The binder in this run covered a surface of cytidine deaminase from Natronorubrum that was built mostly from loops, with a few helical stretches and a little strand. That surface mixed exposed tyrosines, a pocket lined with polar side chains, and a hydrophobic patch near the C-terminus. All structures and binding effects described here came from a computer model, and none was measured.

Target sequence: MNETELLEAARDVQSDAHVPYSEYRVGAALETADGEVFVGCNLENANYSNSLHAEEVAVAEAVKNGHRDFARLAVSSGRRDGVTPCGMCRQTLAEFCDDDLLVICDEGEDEDPMEYTLGGLLPNTITEEMLE

Starting binder, a 79-residue minibinder: GPPDYDLSNPDDAQELVDVLDERVFRFMMPEDAAMLLYFLREAIATGDVEALRRNLQAMADGVSDPVLQRYIYEILAQN

Predicted starting complex, target first:
């Protein structure tokens, strides 16, 4: 599957999201080392700590089907272009994925995606000026 | 350090949430950030200061950036 097709899979699965609170739909498409693709979408909960992230759902499906080696992850949001990588998904992904996992973040249909490695995703430090 | 926000003042609380909305998506799962921002704004609209504090605590616990995390914790400590 090429990068565009992987992003489209992430975009398409958003429609299955359960997001009655935020309406912020996220889709994820996880490609295994042997080229299989598993998708996930976010499932909100009134107790926010019980919610399931799109990336977690994709990993759970892949692991449940016997996959342990992953090559690429595409992430897309329907409400905010330029889905930024974040630290919390990284902890879950790090349990199952190597630091060289490619993370492809959707910047919108008319923009090239941003690419990172899982190991290269560092929290951006907000300067004190931005918080004043 | 953060401004001297009064969380019982809805104008202060709204200003804080707007500052957080501009920044939090870089340092937290976007799903979590979006959901917590919704609950923060709902707490402001209903005047529920306890829910506002609870959701700010949850956000601070979940952000990966120590500067943003301290910013929120210091606001909670002031209120």
């Amino acid at each position: 599957m090429n990068e565009t097709e992987l992003l489209e899979a992430a975009r398409d699965v958003q429609s299955d999201a359960h997001v009655p609170y935020s309406e912020y739909r996220v889709g994820a498409a996880l490609e295994t080392a042997d080229g299989e693709v598993f998708v996930g979408c976010n499932l909100e909960n009134a107790n926010y700590s019980n919610s399931l992230h799109a990336e977690e759902v994709a990993v759970a499906e892949a692991v449940k089907n016997g996959h342990r080696d992953f090559a690429r992850l595409a992430v897309s949001s329907g409400r905010r272009d330029g889905v930024t990588p974040c630290g919390m998904c990284r902890q879950t992904l790090a349990e199952f994925c190597d630091d060289d996992l490619l993370v492809i973040c959707d910047e919108g249909e008319d923009e090239d995606p941003m690419e990172y490695t899982l190991g290269g995703l560092l929290p951006n430090t907000i300067t004190e000026e931005m918080l004043e | 350090g953060p401004p001297d926000y009064d969380l019982s003042n809805p104008d202060d609380a709204q200003e804080l949430v707007d500052v957080l909305d501009e920044r939090v998506f870089r340092f937290m799962m976007p799903e979590d950030a979006a959901m917590l921002l919704y609950f923060l704004r709902e707490a402001i609209a209903t005047g529920d200061v306890e829910a506002l504090r609870r959701n700010l605590q949850a956000m601070a616990d979940g952000v990966s950036d120590p500067v943003l995390q301290r910013y929120i914790y210091e606001i909670l400590a002031q209120n």

In the starting model, the binder's second helix supplied much of the interface. Its Glu31 reached the target's Val26, Asn42 and His53, its Asp32 hydrogen-bonded to His53, and its later residues lay against the target's Tyr21 and Tyr48. From the first helix, binder Asp21 formed a salt bridge with target Arg80, while Phe25 and Phe27 rested on target Tyr24 and Ile126, respectively. Every swap below was made in the binder, and each mutant was compared with the running best, initially this starting design.

The first mutant combined Arg26 to Tyr with Phe39 to Ile and was predicted to be neutral. Position 26, in the first helix, only grazed the target's Cys86 with either side chain. In the second helix, Ile39 gave up the phenyl ring's packing on target Tyr21 and merely brushed Tyr48. Binder Met35 picked up a contact with Tyr21, which may have compensated. The starting design stayed in place.

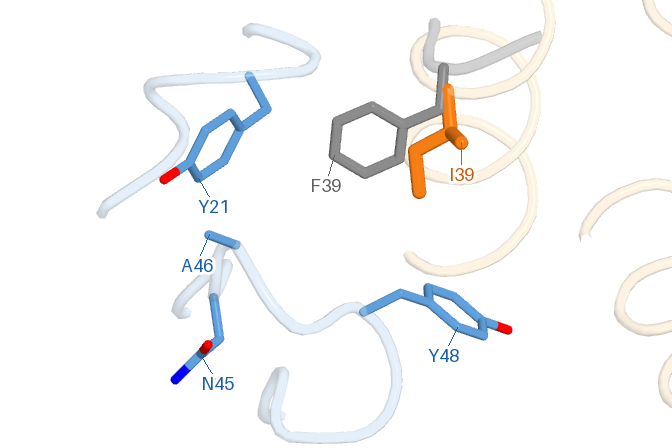
Phe39 to Ile near target Tyr21, Asn45, Ala46 and Tyr48, with the old side chain gray, the new one orange and target residues blue. These views use one predicted model apiece and draw its polar contacts as dashes; only those that persist from model to model count as bonds in the text.

Met29 to Leu together with Asp65 to Ile also left predicted binding about the same. Leu29, in the loop before the second helix, kept methionine's contacts with the target's His53, Met88 and Cys89, suggesting that either hydrophobic side chain could fill this spot. Ile65, in a later loop, packed against target Ile126, which aspartate had hardly reached. Among other shifts, binder Glu31 lost its hydrogen bond to the target's Ala54 backbone. Neither swap was kept.

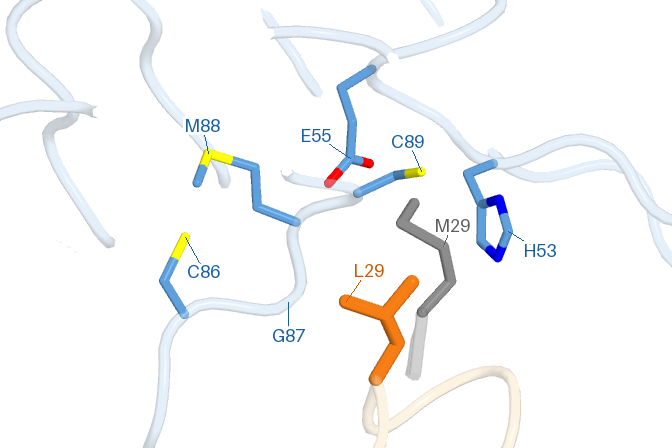
Met29 to Leu among target His53, Glu55, Cys86, Gly87, Met88 and Cys89.

Pairing Phe27 to Tyr with Tyr38 to Ala was likewise predicted to be neutral, and the pair was dropped. Tyr27 held on to the target's Ile126 and extended to Asn124 and Met130, while Ala38, in the second helix, was too short to pack properly on target Tyr21. A gain and a loss may have cancelled, or neither may have mattered much.

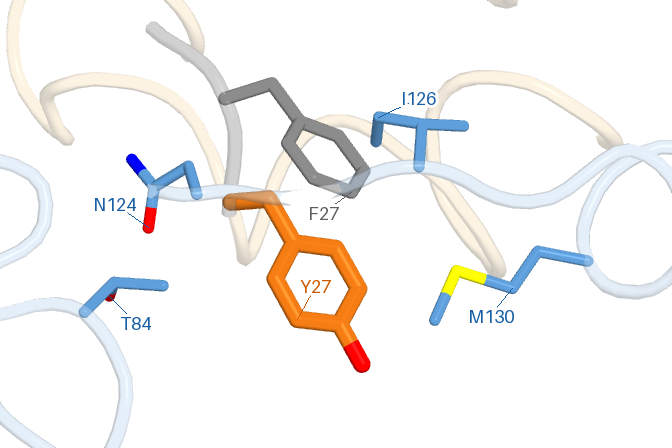
Phe27 to Tyr by target Thr84, Asn124, Ile126 and Met130, with the old binder laid onto the new pose.

The mutant carrying Asp32 to Gln and Asp65 to His was expected to be a much weaker binder and was discarded. The model could not place it reliably, so its contacts were unknown. Asp32 had both packed against and hydrogen-bonded to the target's His53, whereas Asp65 had been peripheral. That made the longer, uncharged glutamine the likelier cause, although this pair could not separate the two.

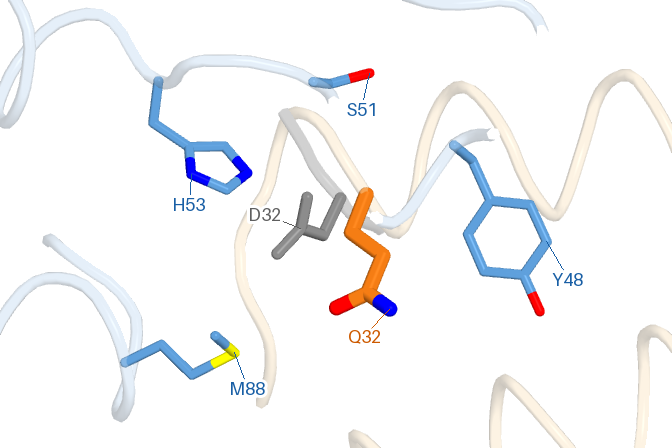
Asp32 to Gln beside target Tyr48, Ser51, His53 and Met88.

Ala58 to Glu, in the third helix, made no real difference to predicted binding and was not retained. Both side chains packed on the target's Tyr48. Glutamate can presumably rest its methylene groups on a ring while leaving its charge in water.

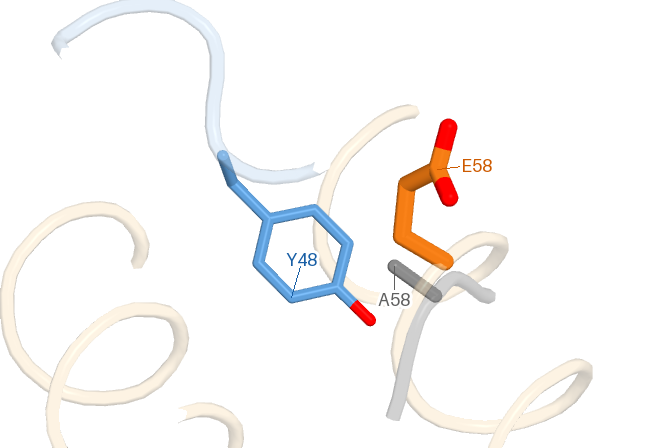
Ala58 to Glu next to target Tyr48.

Arg26 to Val with Met35 to Arg was predicted to be strongly deleterious, and no dependable pose emerged. Met35 had nestled among the target's Glu44, Tyr48 and Ser51. Even with a glutamate nearby, a bulky charged group may have been hard to bury there. Valine, which favors helices less than arginine does, could also have contributed. Both swaps were set aside.

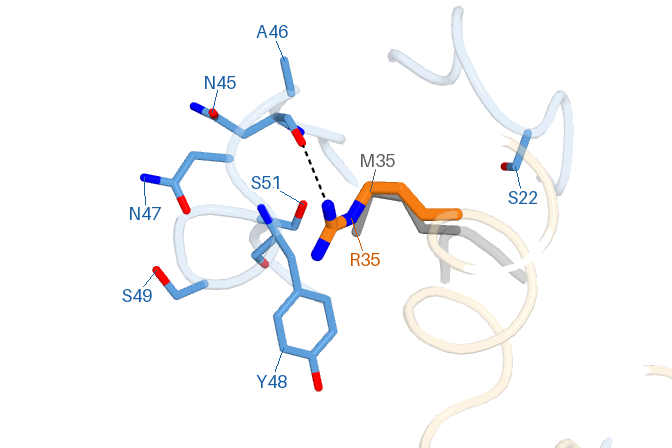
Met35 to Arg near target Ser22, Asn45, Ala46, Asn47, Tyr48, Ser49 and Ser51.

For Arg23 to Trp plus Phe39 to Ala, the predicted effect was neutral, so the running best did not change. In the first helix, Trp23 spread across the target's Ile126, Met130 and Leu131, a greasy patch that arginine had only skimmed. Ala39 lost any consistent contact, and binder Met35 again reached target Tyr21. New packing at one site may have offset the missing ring at the other.

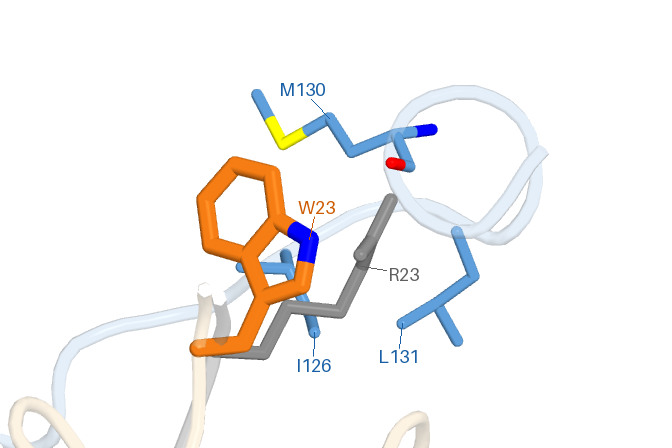
Arg23 to Trp against target Ile126, Met130 and Leu131.

With Phe39 to Ser and Ala58 to Ser, the design was expected to be a weaker binder, and it was not pursued. Its pose was too uncertain to read. The original residues had packed on the target's Tyr21 and Tyr48, respectively. Both positions had tolerated other swaps, so the cost may have come from putting small polar groups beside both rings at once.

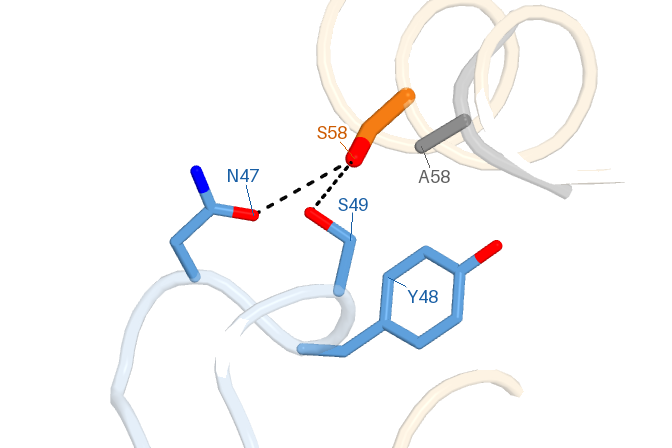
Ala58 to Ser near target Asn47, Tyr48 and Ser49.

Val67 to Trp, in the fourth helix, was predicted to be neutral and was left behind. Like valine, the indole only skirted the target's Ile126 and Leu131, though it also approached Glu128. The extra bulk apparently found nothing to settle into.

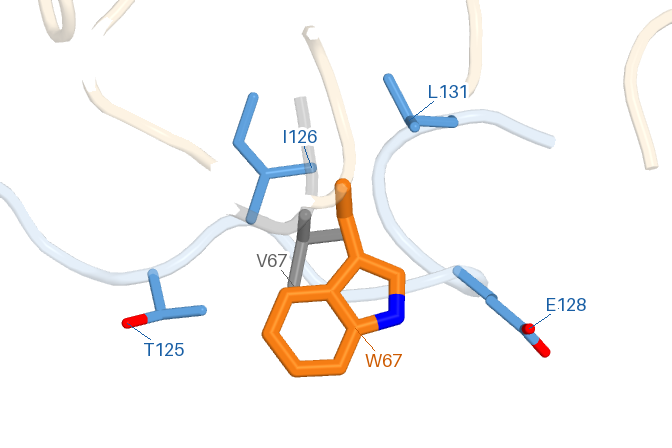
Val67 to Trp near target Thr125, Ile126, Glu128 and Leu131.

Asp32 to Ile, on its own, was expected to give a far weaker binder and was rejected. No trustworthy complex was obtained. Isoleucine's side chain cannot make the hydrogen bond that aspartate had made to the target's His53, which suggested that hydrophobic packing was no substitute here.

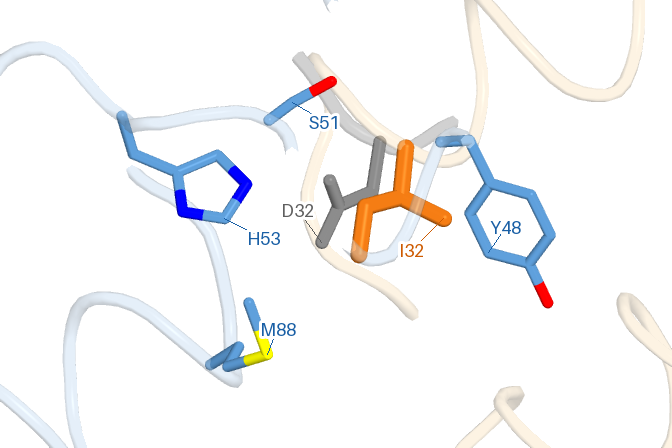
Asp32 to Ile beside target Tyr48, Ser51, His53 and Met88.

Asp32 to Tyr was predicted to be deleterious too, though less severely, and was also dropped. Again the binder's placement was uncertain. Tyrosine can hydrogen-bond, but its hydroxyl lies at the far end of a large ring, probably a poor match for the short reach to target His53.

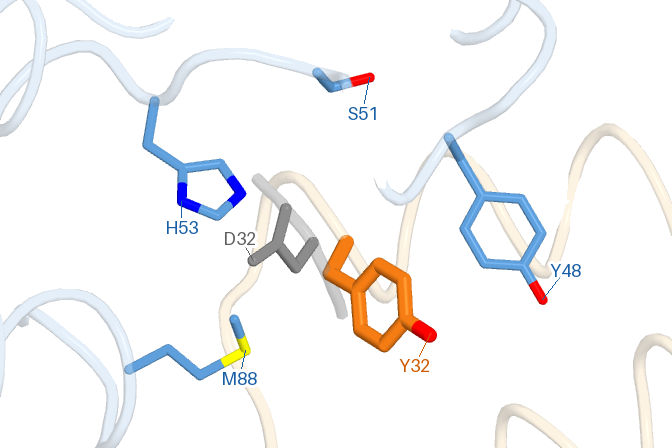
Asp32 to Tyr beside target Tyr48, Ser51, His53 and Met88.

Asp11 to Glu with Val19 to Phe was predicted to be beneficial, and this mutant became the running best. Both positions lay in the first helix, and neither touched the target consistently before or after. The contacts therefore did not explain the gain, and neither swap could be credited alone.

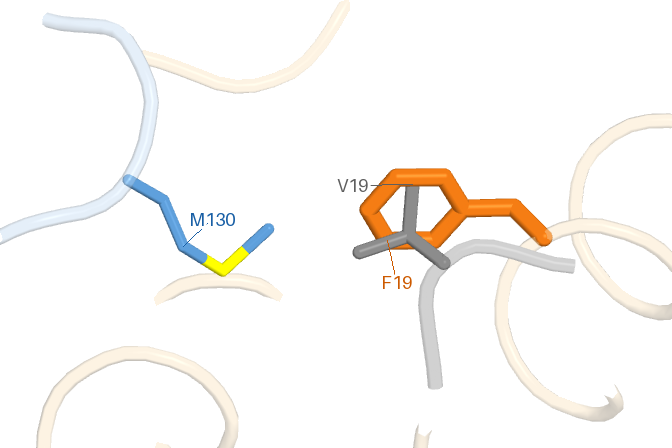
Val19 to Phe, shown with target Met130.

On that background, Arg23 to Leu plus Pro30 to Val was expected to be a stronger binder, and both swaps were carried forward. Leu23 packed on the target's Met130, where arginine had made no stable contact. Val30, at the start of the second helix, kept proline's packing on target Tyr24 and Pro85. Binder Phe27 also reached target Thr125, while binder Leu68 packed on Ile126 and Asp65 hydrogen-bonded to its backbone. Fuller coverage of the C-terminal patch was a plausible explanation, though the share of each swap was unknown.

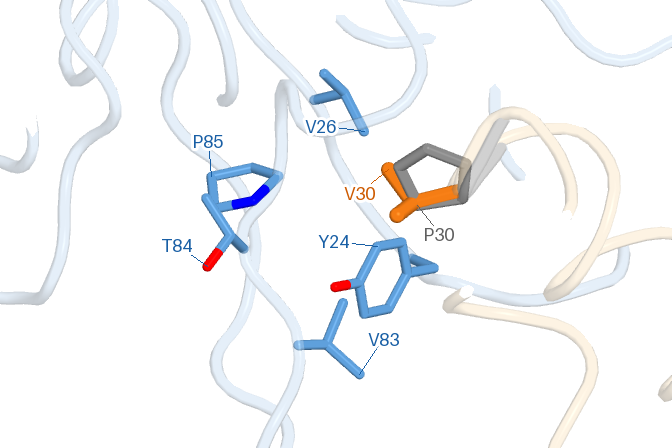
Pro30 to Val among target Tyr24, Val26, Val83, Thr84 and Pro85.

Asp32 to Asn was predicted to weaken binding and was not adopted. In the running best, Asp32 packed against and hydrogen-bonded to both Tyr48 and His53 of the target. Asparagine kept the bond to His53 and the packing on Tyr48 but lost the rest, and binder Phe25 slipped off target Val83. Since even this near copy fell short, the site seemed to favor aspartate's negative charge and acceptor oxygens as well as its size.

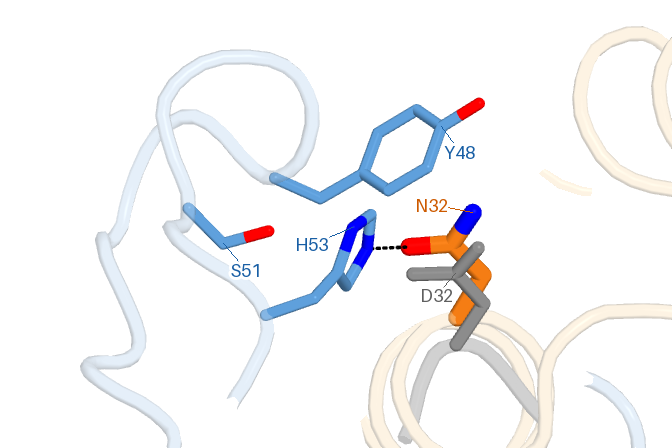
Asp32 to Asn beside target Tyr48, Ser51 and His53.

The combination of Phe25 to Leu and Phe27 to Tyr was expected to be a weaker binder, so both phenylalanines stayed. Phe25 had packed on the target's Tyr24, Arg80 and Val83, whereas leucine only brushed Thr84. Tyr27 kept target Asn124 and Ile126 but lost Thr125. Hydrogen bonds from binder Asp21 to target Arg80 and from binder Asp32 to target Tyr48 also disappeared. Tyr27 had been tolerated in an earlier pair, so the missing ring at position 25 was the more likely cause.

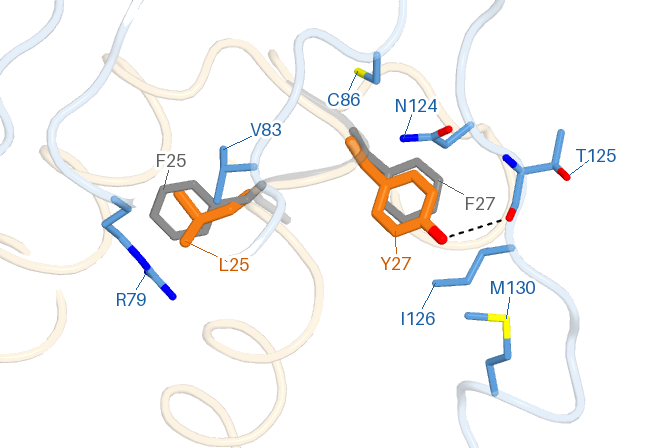
Phe27 to Tyr and Phe25 to Leu near target Arg79, Val83, Cys86, Asn124, Thr125, Ile126 and Met130.

Met35 to Leu was predicted to be beneficial and joined the running best. Leucine kept the contacts with the target's Glu44 and Tyr48 and traded Ser51 for Tyr21, while binder Phe39 gained packing on Tyr48. A branched, less flexible hydrophobic side chain apparently fitted well between the two tyrosines, consistent with the poor prediction for the arginine-containing pair.

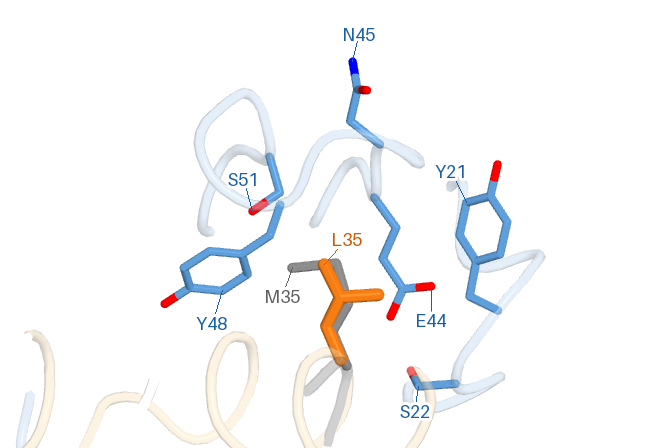
Met35 to Leu among target Tyr21, Ser22, Glu44, Asn45, Tyr48 and Ser51.

Pro2 to Lys with Tyr38 to Glu gave a predicted loss of affinity, and neither was kept. Position 2, in the N-terminal loop, had no lasting target contact either way. Glu38 still packed on the target's Tyr21 and Ser22, and binder Met29 lost target Thr92. Alanine had been tolerated at position 38 in another pair, so the added charge may have mattered more than the missing ring, but the contacts did not settle this.

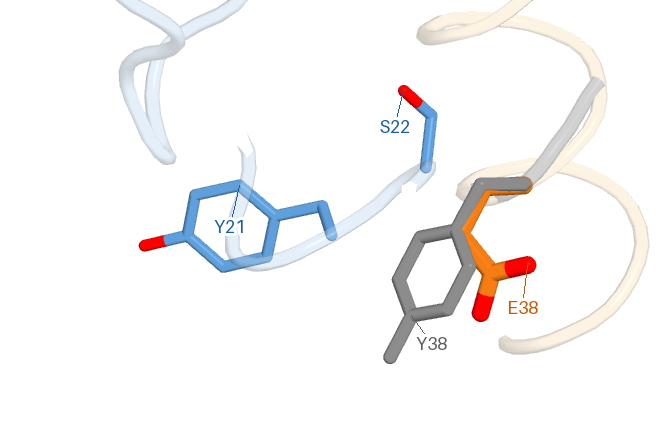
Tyr38 to Glu beside target Tyr21 and Ser22.

Gly62 to Asp, in the third helix, was expected to yield a stronger binder and became part of the running best. Glycine had made no steady contact, whereas aspartate hydrogen-bonded to the target's Tyr48. A carboxylate is a good acceptor for a tyrosine hydroxyl, so the swap probably added a polar anchor to a ring already surrounded by binder side chains.

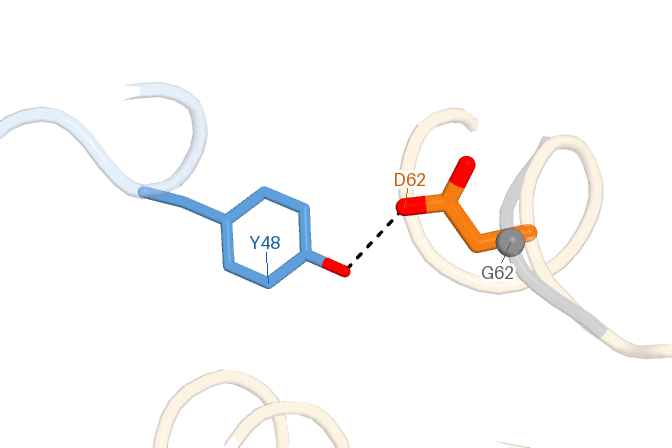
Gly62 to Asp next to target Tyr48.

Leu68 to Glu, in the fourth helix, was predicted to be highly deleterious and was discarded. Leucine had packed on the target's Ile126, and the mutant could not be positioned with confidence. A carboxylate against that nonpolar surface would probably lose hydration without finding a partner, and it might also have disturbed the binder's own packing.

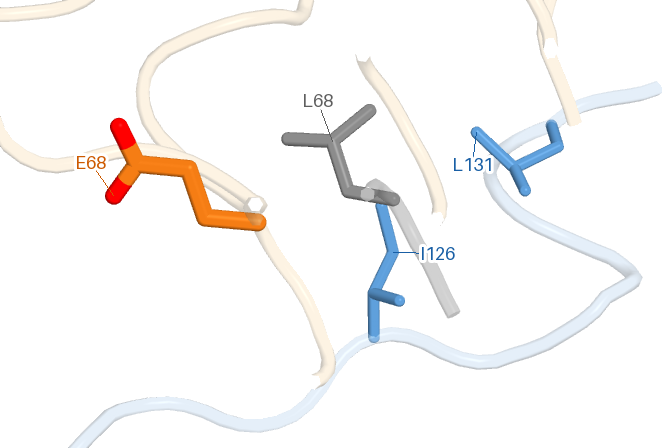
Leu68 to Glu near target Ile126 and Leu131, with the mutant laid onto the earlier design's pose.

The best design overall carried Asp11 to Glu, Val19 to Phe, Arg23 to Leu, Pro30 to Val, Met35 to Leu and Gly62 to Asp. It was expected to be a much stronger binder than the start, and its interface was modelled with confidence. In this model, binder Phe19 did pack on the target's Met130 and Leu131.

Final sequence: GPPDYDLSNPEDAQELVDFLDELVFRFMMVEDAALLLYFLREAIATGDVEALRRNLQAMADDVSDPVLQRYIYEILAQN

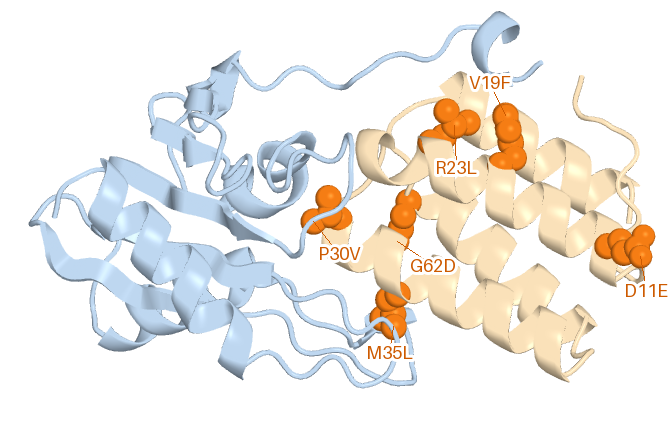
The whole final complex, with the target pale blue, the binder pale orange and side chains that differ from the start as orange spheres.

For this target, the predictions favored aspartate at binder position 32, facing the target's His53 and Tyr48, over every replacement tried. Around the target's Tyr21 and Tyr48, they favored leucine at binder position 35 and a hydrogen-bonding aspartate at 62. The best model also kept a phenyl ring at 25 against target Tyr24, Arg80 and Val83, and covered the target's Ile126, Met130 and Leu131 with hydrophobic side chains at 19, 23, 27 and 68. Binder Asp21 and Glu31 supplied polar contacts but were never varied, while 29, 39, 58 and 67 tolerated some swaps without predicted gain. The clearest things to avoid were replacing Asp32 and putting glutamate at 68. On the less certain evidence of paired swaps, the predictions also argued against arginine at 35, glutamate at 38, leucine at 25, and serines at both 39 and 58.